# Nanobody mutations against a PadR family transcriptional regulator

The target is a PadR family transcriptional regulator from Bacillota.

Target sequence: MDSQLKRGILNICILQLLKQEDRYGYDIIKILQGLFPDTDESTIYAILRRLNKGGLTEVYYSEKSLGPQRKYYKIVEKGELYLKENIASWNEIVRIFHELEIM

Starting nanobody, numbered sequentially like the target: QVKLEESGGGLVQAGGSLRLSCAASERNYRIYAMAWFRQAPGAEREFVAVIDWIDGSTYYADSVKGRFTISRDNAKVTVYLQMNNLKREDTAVYFCAVEAASRGRKTPTPEIYWGQGTQVTVSS

The predicted pose of the binder on its target:
Amino acid sequence: MDSQLKRGILNICILQLLKQEDRYGYDIIKILQGLFPDTDESTIYAILRRLNKGGLTEVYYSEKSLGPQRKYYKIVEKGELYLKENIASWNEIVRIFHELEIM
Amino acid sequence: QVKLEESGGGLVQAGGSLRLSCAASERNYRIYAMAWFRQAPGAEREFVAVIDWIDGSTYYADSVKGRFTISRDNAKVTVYLQMNNLKREDTAVYFCAVEAASRGRKTPTPEIYWGQGTQVTVSS
Repeated sequence: MDSQLKRGILNICILQLLKQEDRYGYDIIKILQGLFPDTDESTIYAILRRLNKGGLTEVYYSEKSLGPQRKYYKIVEKGELYLKENIASWNEIVRIFHELEIM
Repeated sequence: QVKLEESGGGLVQAGGSLRLSCAASERNYRIYAMAWFRQAPGAEREFVAVIDWIDGSTYYADSVKGRFTISRDNAKVTVYLQMNNLKREDTAVYFCAVEAASRGRKTPTPEIYWGQGTQVTVSS
């Protein structure tokens, strides 16, 4: 899969997972590697860092923890708008693919 | 609320072994970690071992490293503590703990839930 296409898909997937609930980094890693087995941790962490730097997510640390504190990722309003727009774009791509009989 | 059921405690001779079990009965909760703590008479409750429920990483108190092994069965939502080469100073009530949060909440608020404890007595 092309690296730019894969990154765009992973952005949507990560933001969708965070829309469902705040998650720590390894939780996201395990879920995405189940769906995209050829994707390494460094790729996913790089995307998480970019999303945060872009103001689409926030991070916080667990206050109550039985072990080391966990770094949680949280989608924020700007990230939810970005996700909504990108889902709409993907749905348009699917519609076009159906019309052209690609799918 | 998460409920914990501990088992496997008892009386054992020094140098012996015991295996503790703790099953979490959960209703709409996500488990983040499970751990064992212990409390000897007149002492504060102290950390023994923890296992992260997602990545499976484990951490141990220095006093038990090399002798105790924490493990899990995800399907049964059960944590185990294999205790080998037991010493008299291991005598304590052993408590299971779970770090868990209600499912369906966008911002998880994990809490620590405790079992009632199981007695481990190491005789000479």

All structures and binding effects here are computed, not measured, and may be mistaken.

## Around the target's Leu66, Asp22 and Asp27

Relative to the starting design, is the p.Ala97Met candidate predicted to bind more tightly or more loosely? Much more loosely. The binder's Ala97, in CDR3, rests against the target's loop residue Leu66, while the methionine candidate has no reliable pose. The longer side chain probably crowds the space that Leu66 occupies.

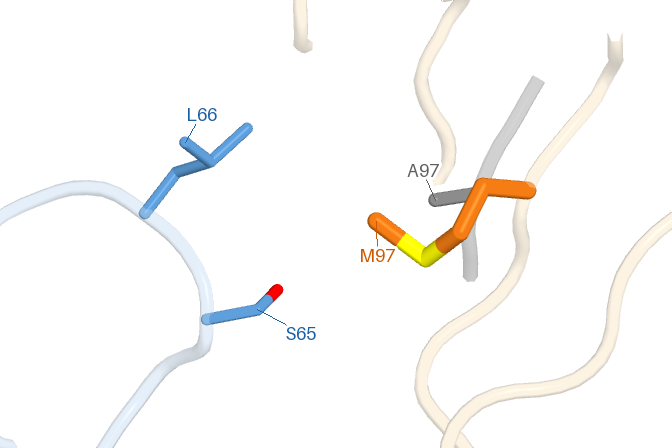
Close-up of p.Ala97Met with target Ser65 and Leu66, showing the old side chain in gray, the new one in orange and target residues in blue. Each close-up shows one of several predicted models, with close polar atoms joined by dashes; only those that persist from model to model count as bonds in the text.

In the model, does p.Pro108Gly tighten or loosen the complex? It loosens it. Pro108 in CDR3 lies against the target's Asp22, and with glycine the binder cannot be placed with confidence. Losing the ring may cost both contact surface and loop stiffness.

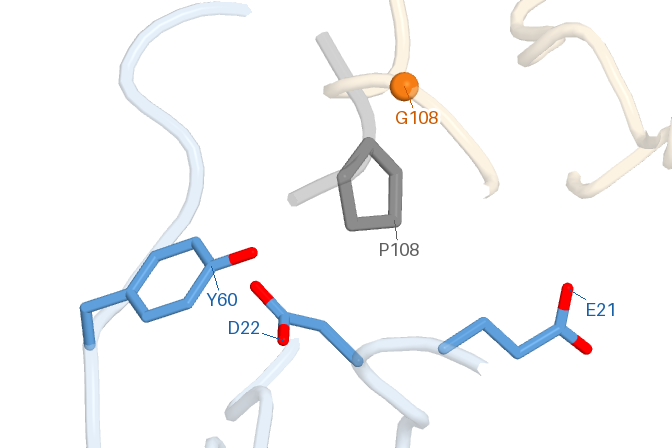
The p.Pro108Gly mutation with target Glu21, Asp22 and Tyr60.

With p.Arg30Tyr, is the binder expected to become less sticky toward the target? Yes, less sticky. Arg30 in CDR1 forms salt bridges with the target's Glu21 and Asp27, despite the like charge of target Arg23 nearby. Tyrosine yields no dependable pose, plausibly because a neutral ring cannot replace that charge pairing.

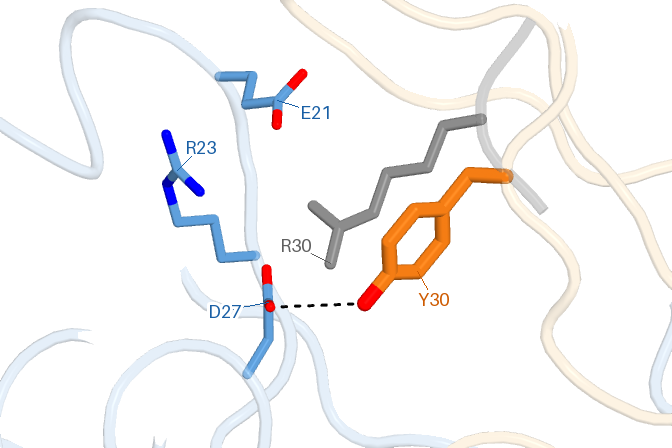
The p.Arg30Tyr mutation with target Glu21, Arg23 and Asp27.

Do p.Ile54Lys and p.Val98Phe together make a tighter or a looser predicted binder? A far looser one. Ile54 in CDR2 sits against the target's Tyr24 and Tyr26, while Val98 in CDR3 only grazes target Leu66. The candidate has no trustworthy pose. Either a charge among the aromatic rings or extra bulk in CDR3 could be responsible.

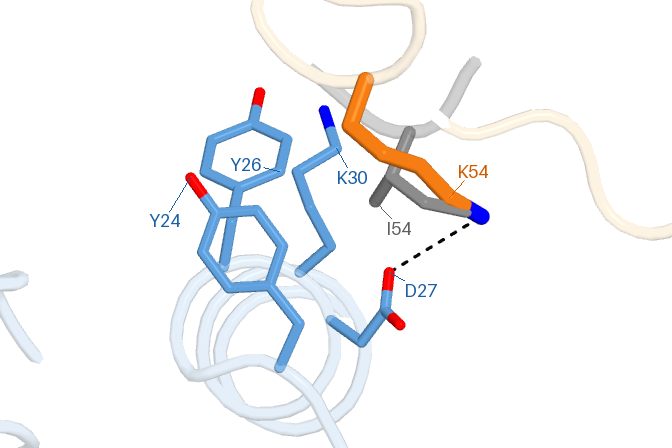
The p.Ile54Lys mutation with target Tyr24, Tyr26, Asp27 and Lys30.

Does pairing p.Arg30Asn with p.Pro108Asn tighten or loosen the modelled complex? It loosens it greatly. The binder gives up the arginine that pairs with target Glu21 and Asp27 and the proline that meets target Asp22, and no clear pose emerges. The effects cannot be separated, though both positions have already fared poorly with other replacements.

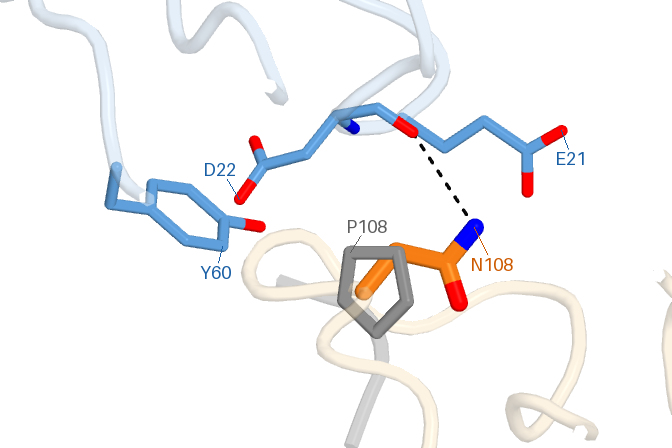
The p.Pro108Asn mutation with target Glu21, Asp22 and Tyr60.

## Side chains in CDR3 and CDR1

With p.Arg105Val, does the binder become less sticky in the model? No, it is about equally sticky. Arg105 in CDR3 only brushes the target's Glu21, and valine likewise skims target Gln20 and Glu21. The binder's Pro108 gains contact with Glu21. With no salt bridge at stake, the arginine seems dispensable.

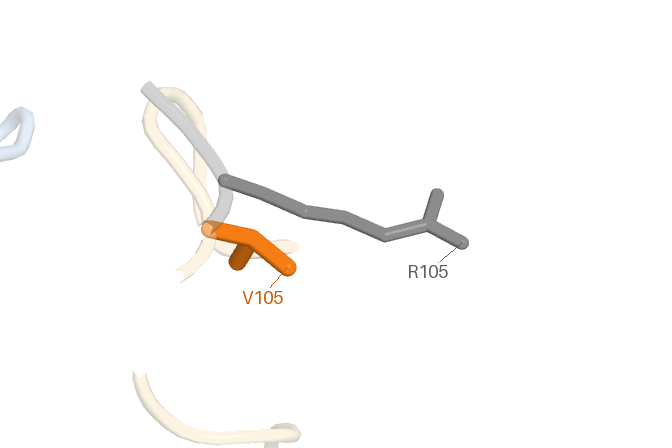
The p.Arg105Val mutation, with no target residue close enough to be drawn.

Is the p.Ala97Ser candidate a tighter or a looser binder? Neither; its predicted affinity roughly matches the reference. Serine meets the target's Leu66 as alanine does, and the binder's Ile112 picks up contact with target Ser65. Set beside the methionine result, this suggests that small size matters more here than strict hydrophobicity.

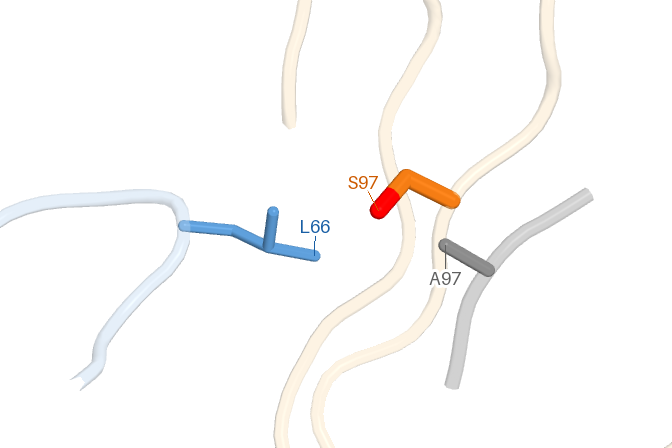
The p.Ala97Ser mutation with target Leu66.

In the model, does p.Tyr32Phe tighten or loosen the complex? Neither; it is essentially unchanged. Both rings at this CDR1 position lie against the target's Tyr24 and Arg70, and the backbone hydrogen bond to Arg70 survives. The hydroxyl apparently adds little in this setting. No mutation has been kept so far, so the starting sequence remains the working design.

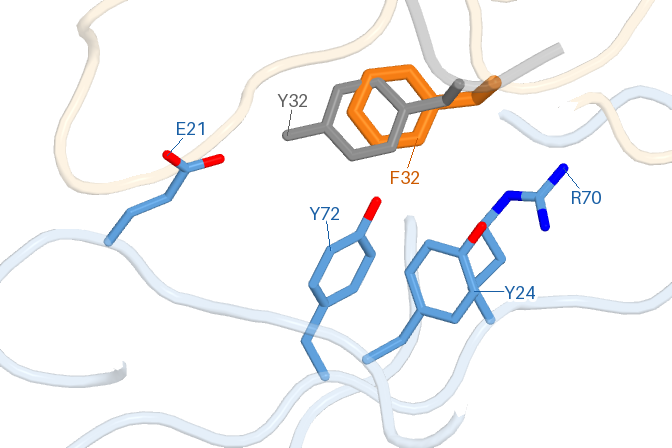
The p.Tyr32Phe mutation with target Glu21, Tyr24, Arg70 and Tyr72.

## CDR3 along the target's Glu21 and Ser62 to Leu66

With p.Glu99Leu and p.Pro110His, is the binder predicted to become less sticky? No, it becomes stickier, and this candidate is the new working design. Glu99 touches the target's Leu66, hydrogen-bonds to its backbone and forms a salt bridge with target Arg70. Leucine trades those polar bonds for packing along target Lys64, Ser65 and Leu66.

Pro110 hardly reaches the target's Lys64 and Tyr72, whereas histidine lies against target Ser62 and Tyr72 and hydrogen-bonds to the latter. The binder's Ala33 loses its packing with Leu66. A closer overall fit may explain the gain, but this candidate cannot divide the credit between its mutations.

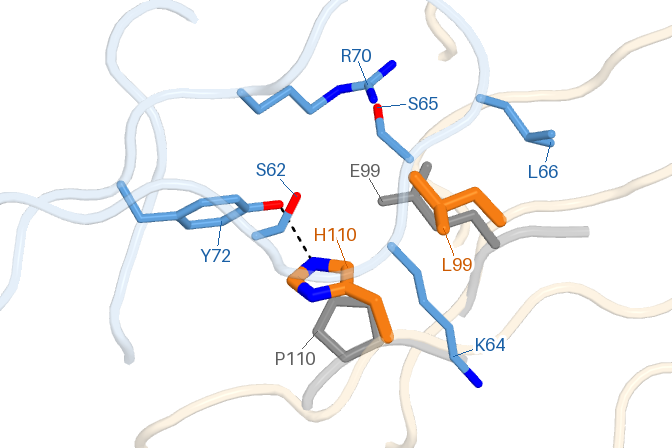
The p.Glu99Leu and p.Pro110His mutations with target Ser62, Lys64, Ser65, Leu66, Arg70 and Tyr72.

Relative to the working design, do p.Leu99Glu and p.Thr107Val give a tighter or a looser binder? Neither; predicted affinity is about the same, and they are not kept. Glutamate regains the backbone hydrogen bond to target Leu66 but loses leucine's contact with target Lys64. Valine drops Thr107's hydrogen bond to target Asp22 and only skims Asp22 and Tyr60. Elsewhere, the binder's Tyr32 gains a hydrogen bond to target Tyr72 while its Asp52 loses one to target Tyr24, so gains and losses may cancel.

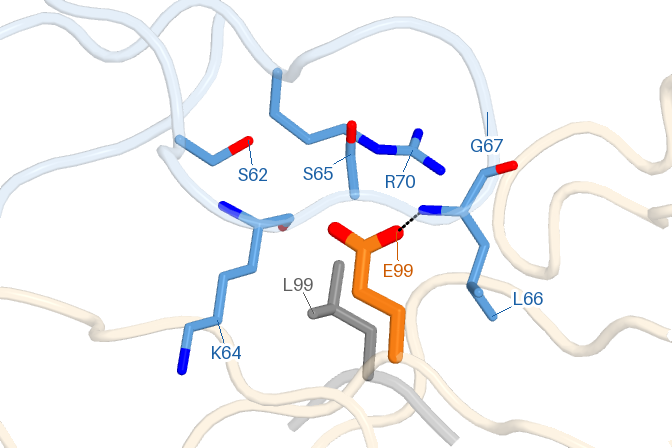
The p.Leu99Glu mutation with target Ser62, Lys64, Ser65, Leu66, Gly67 and Arg70.

Does p.Arg105Val, now alongside Leu99 and His110, tighten or loosen the modelled complex? It tightens it, and the mutation joins the working design. Valine, like arginine, scarcely touches the target's Glu21, so direct contacts do not explain the gain.

Nearby, the binder's Pro108 shifts from target Asp22 to Glu21, its His110 adds a hydrogen bond to target Ser62, and its Glu111 replaces Leu99 in packing against target Lys64. CDR3 may be settling differently. Since the same mutation was neutral earlier, its value seems to depend on the surrounding loop.

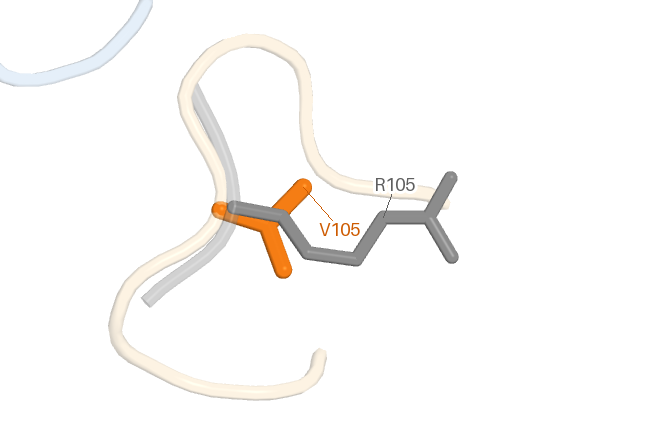
The p.Arg105Val mutation in the updated design, with no target residue near enough to be drawn.

With p.Leu99Glu alone, is the binder expected to become less sticky? Yes, less sticky, so leucine stays. Both side chains meet the target's Ser65 and Leu66. Glutamate adds the backbone hydrogen bond to Leu66 but does not recover its original salt bridge with target Arg70. Elsewhere, some packing improves, but the binder's Arg30 loses its salt bridge to target Glu21, and its Asp52 the hydrogen bond to target Tyr24.

An unpaired charge beside Leu66 may be costly. This comparison supports leucine in the present design, although the earlier reversion, with Val107 and Arg105 present, showed no net penalty.

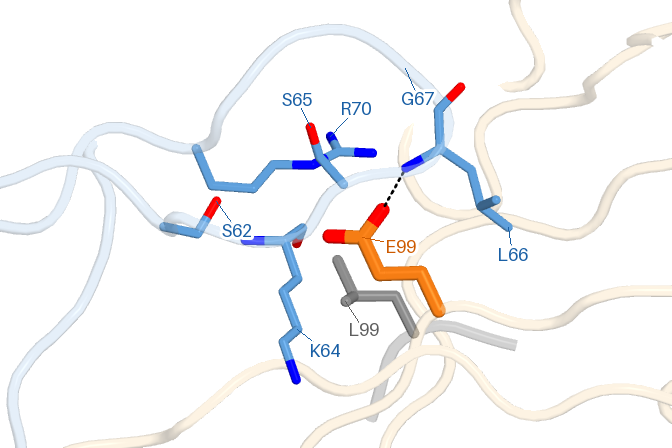
The p.Leu99Glu mutation alone, with target Ser62, Lys64, Ser65, Leu66, Gly67 and Arg70.

## Around the target's Tyr24 and Lys64 to Arg70

Is the p.Asp52Glu candidate predicted to be a tighter or a looser binder? Tighter, and it becomes the working design. Both acids at this CDR2 position hydrogen-bond to the target's Tyr24 and form a salt bridge with target Arg70. The binder's Pro108 regains contact with target Asp22, while its Ile54 leaves Tyr24. The longer side chain may reach the same partners with better geometry, though the contacts alone do not show why it helps.

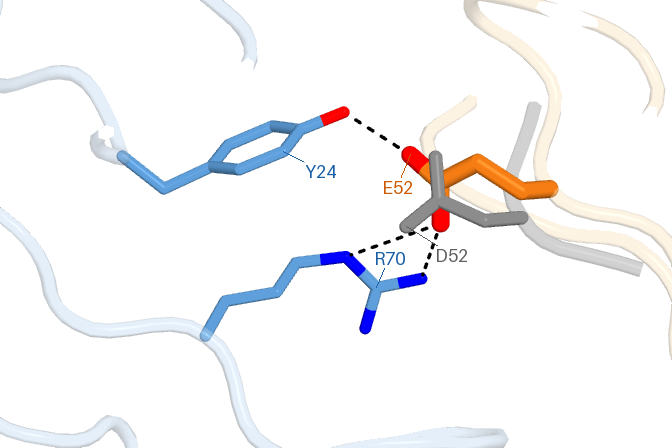
The p.Asp52Glu mutation with target Tyr24 and Arg70.

In the model, does p.Ala35Ile tighten or loosen the complex? It loosens it sharply. Ala35 in CDR1 sits against the target's Leu66, and isoleucine leaves the binder without a credible pose. As with methionine at position 97, a larger hydrophobic side chain probably takes up room that Leu66 needs.

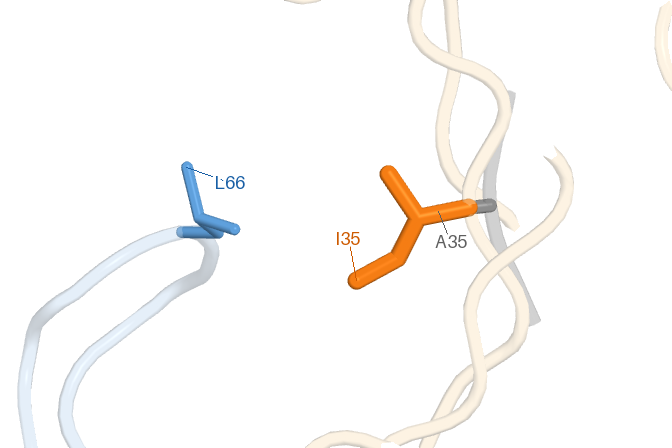
The p.Ala35Ile mutation with target Leu66.

With p.Ala33Asp and p.Asp55Thr, is the binder predicted to become less sticky? Yes, much less sticky. Ala33 in CDR1 only grazes the target's Leu66 and Arg70, whereas aspartate presses against Leu66 and forms a salt bridge with Arg70. In CDR2, threonine keeps Asp55's packing with target Tyr26 but loses the hydrogen bond. The binder's His110 also loses its bond to target Ser62.

Burying a charge beside Leu66, losing the Tyr26 bond, or both could be to blame. A new salt bridge does not guarantee a better design.

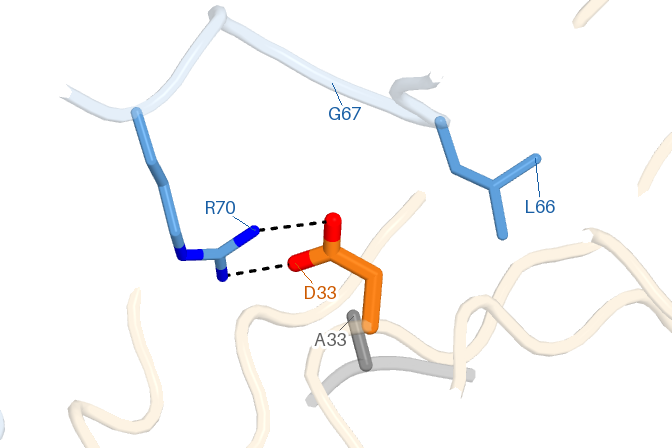
The p.Ala33Asp mutation with target Leu66, Gly67 and Arg70.

Relative to the working design, is the p.Glu111Thr candidate a tighter or a looser binder? Far looser, by prediction. Glu111 in CDR3 forms a salt bridge with the target's Lys64, which the short, neutral threonine hardly reaches. The binder's Leu99 also loses contact with target Ser65, and its Val50 with target Gly67. The salt bridge may help hold this whole target loop against the binder.

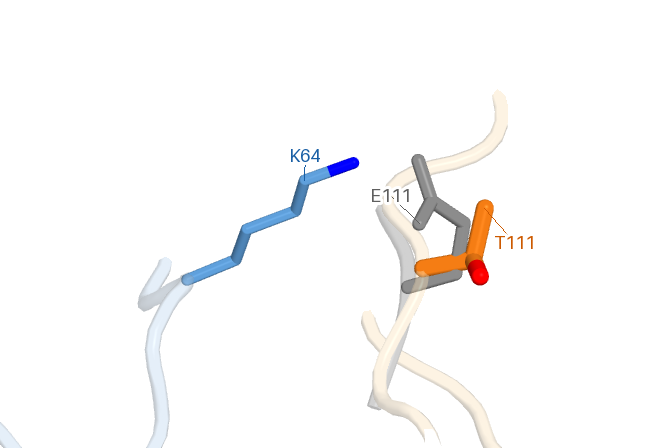
The p.Glu111Thr mutation with target Lys64.

Does p.Glu52Lys tighten or loosen the computed complex? It loosens it greatly. Glu52 bonds with the target's Tyr24 and Arg70, and the lysine candidate has no convincing pose. Reversing the charge probably turns attraction to Arg70 into repulsion, consistent with both acids being accepted here.

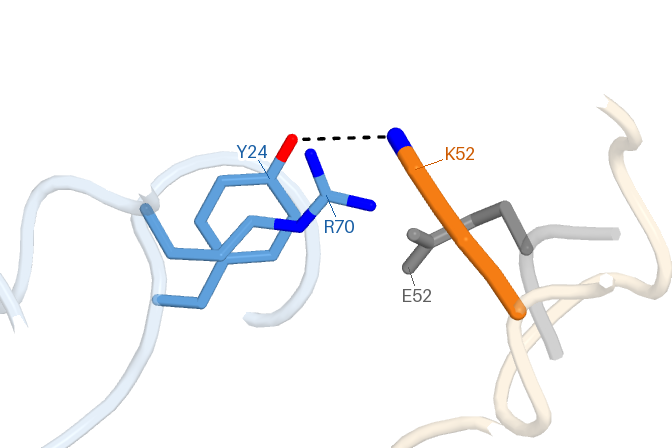
The p.Glu52Lys mutation with target Tyr24 and Arg70.

## What the target wants from a binder

The best design overall carries p.Asp52Glu, p.Glu99Leu, p.Arg105Val and p.Pro110His. It is predicted to bind far better than the start, with a confidently modelled interface.

Final sequence: QVKLEESGGGLVQAGGSLRLSCAASERNYRIYAMAWFRQAPGAEREFVAVIEWIDGSTYYADSVKGRFTISRDNAKVTVYLQMNNLKREDTAVYFCAVLAASRGVKTPTHEIYWGQGTQVTVSS

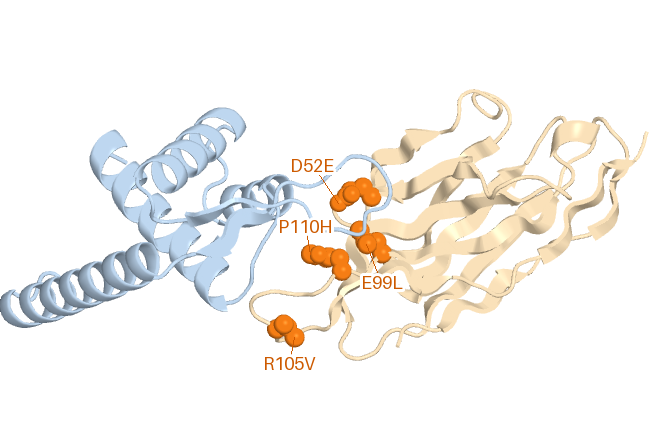
The whole final complex, with the target in pale blue, the binder in pale orange and the side chains that differ from the start as orange spheres.

The predictions favor a snug, largely nonpolar pocket for the target's Leu66, lined by the binder's Ala35, Phe37, Val50, Leu99 and Ile112. Binder positions 35 and 97 do best small, with serine tolerated at 97.

Around that pocket, they favor matched charges. The binder needs an acid at 52, preferably glutamate, for target Arg70 and Tyr24. Its Glu111 suits target Lys64, and its Arg30 suits target Asp27. Its Lys106 pairs with target Asp22, although that position is untested.

The predictions also favor keeping the binder's Pro108 against target Glu21 and Asp22, with valine at 105 once Leu99 and His110 are present. His110 fits target Ser62 and Tyr72, and the binder's Ile54 and Asp55 cover target Tyr26, but none of these was changed alone. Either tyrosine or phenylalanine serves at binder position 32 in the starting design.

The changes to avoid, on these predictions, are added bulk at binder positions 35 and 97, a positive charge facing target Arg70, loss of the binder's Pro108, and neutral replacements for its Arg30 or Glu111.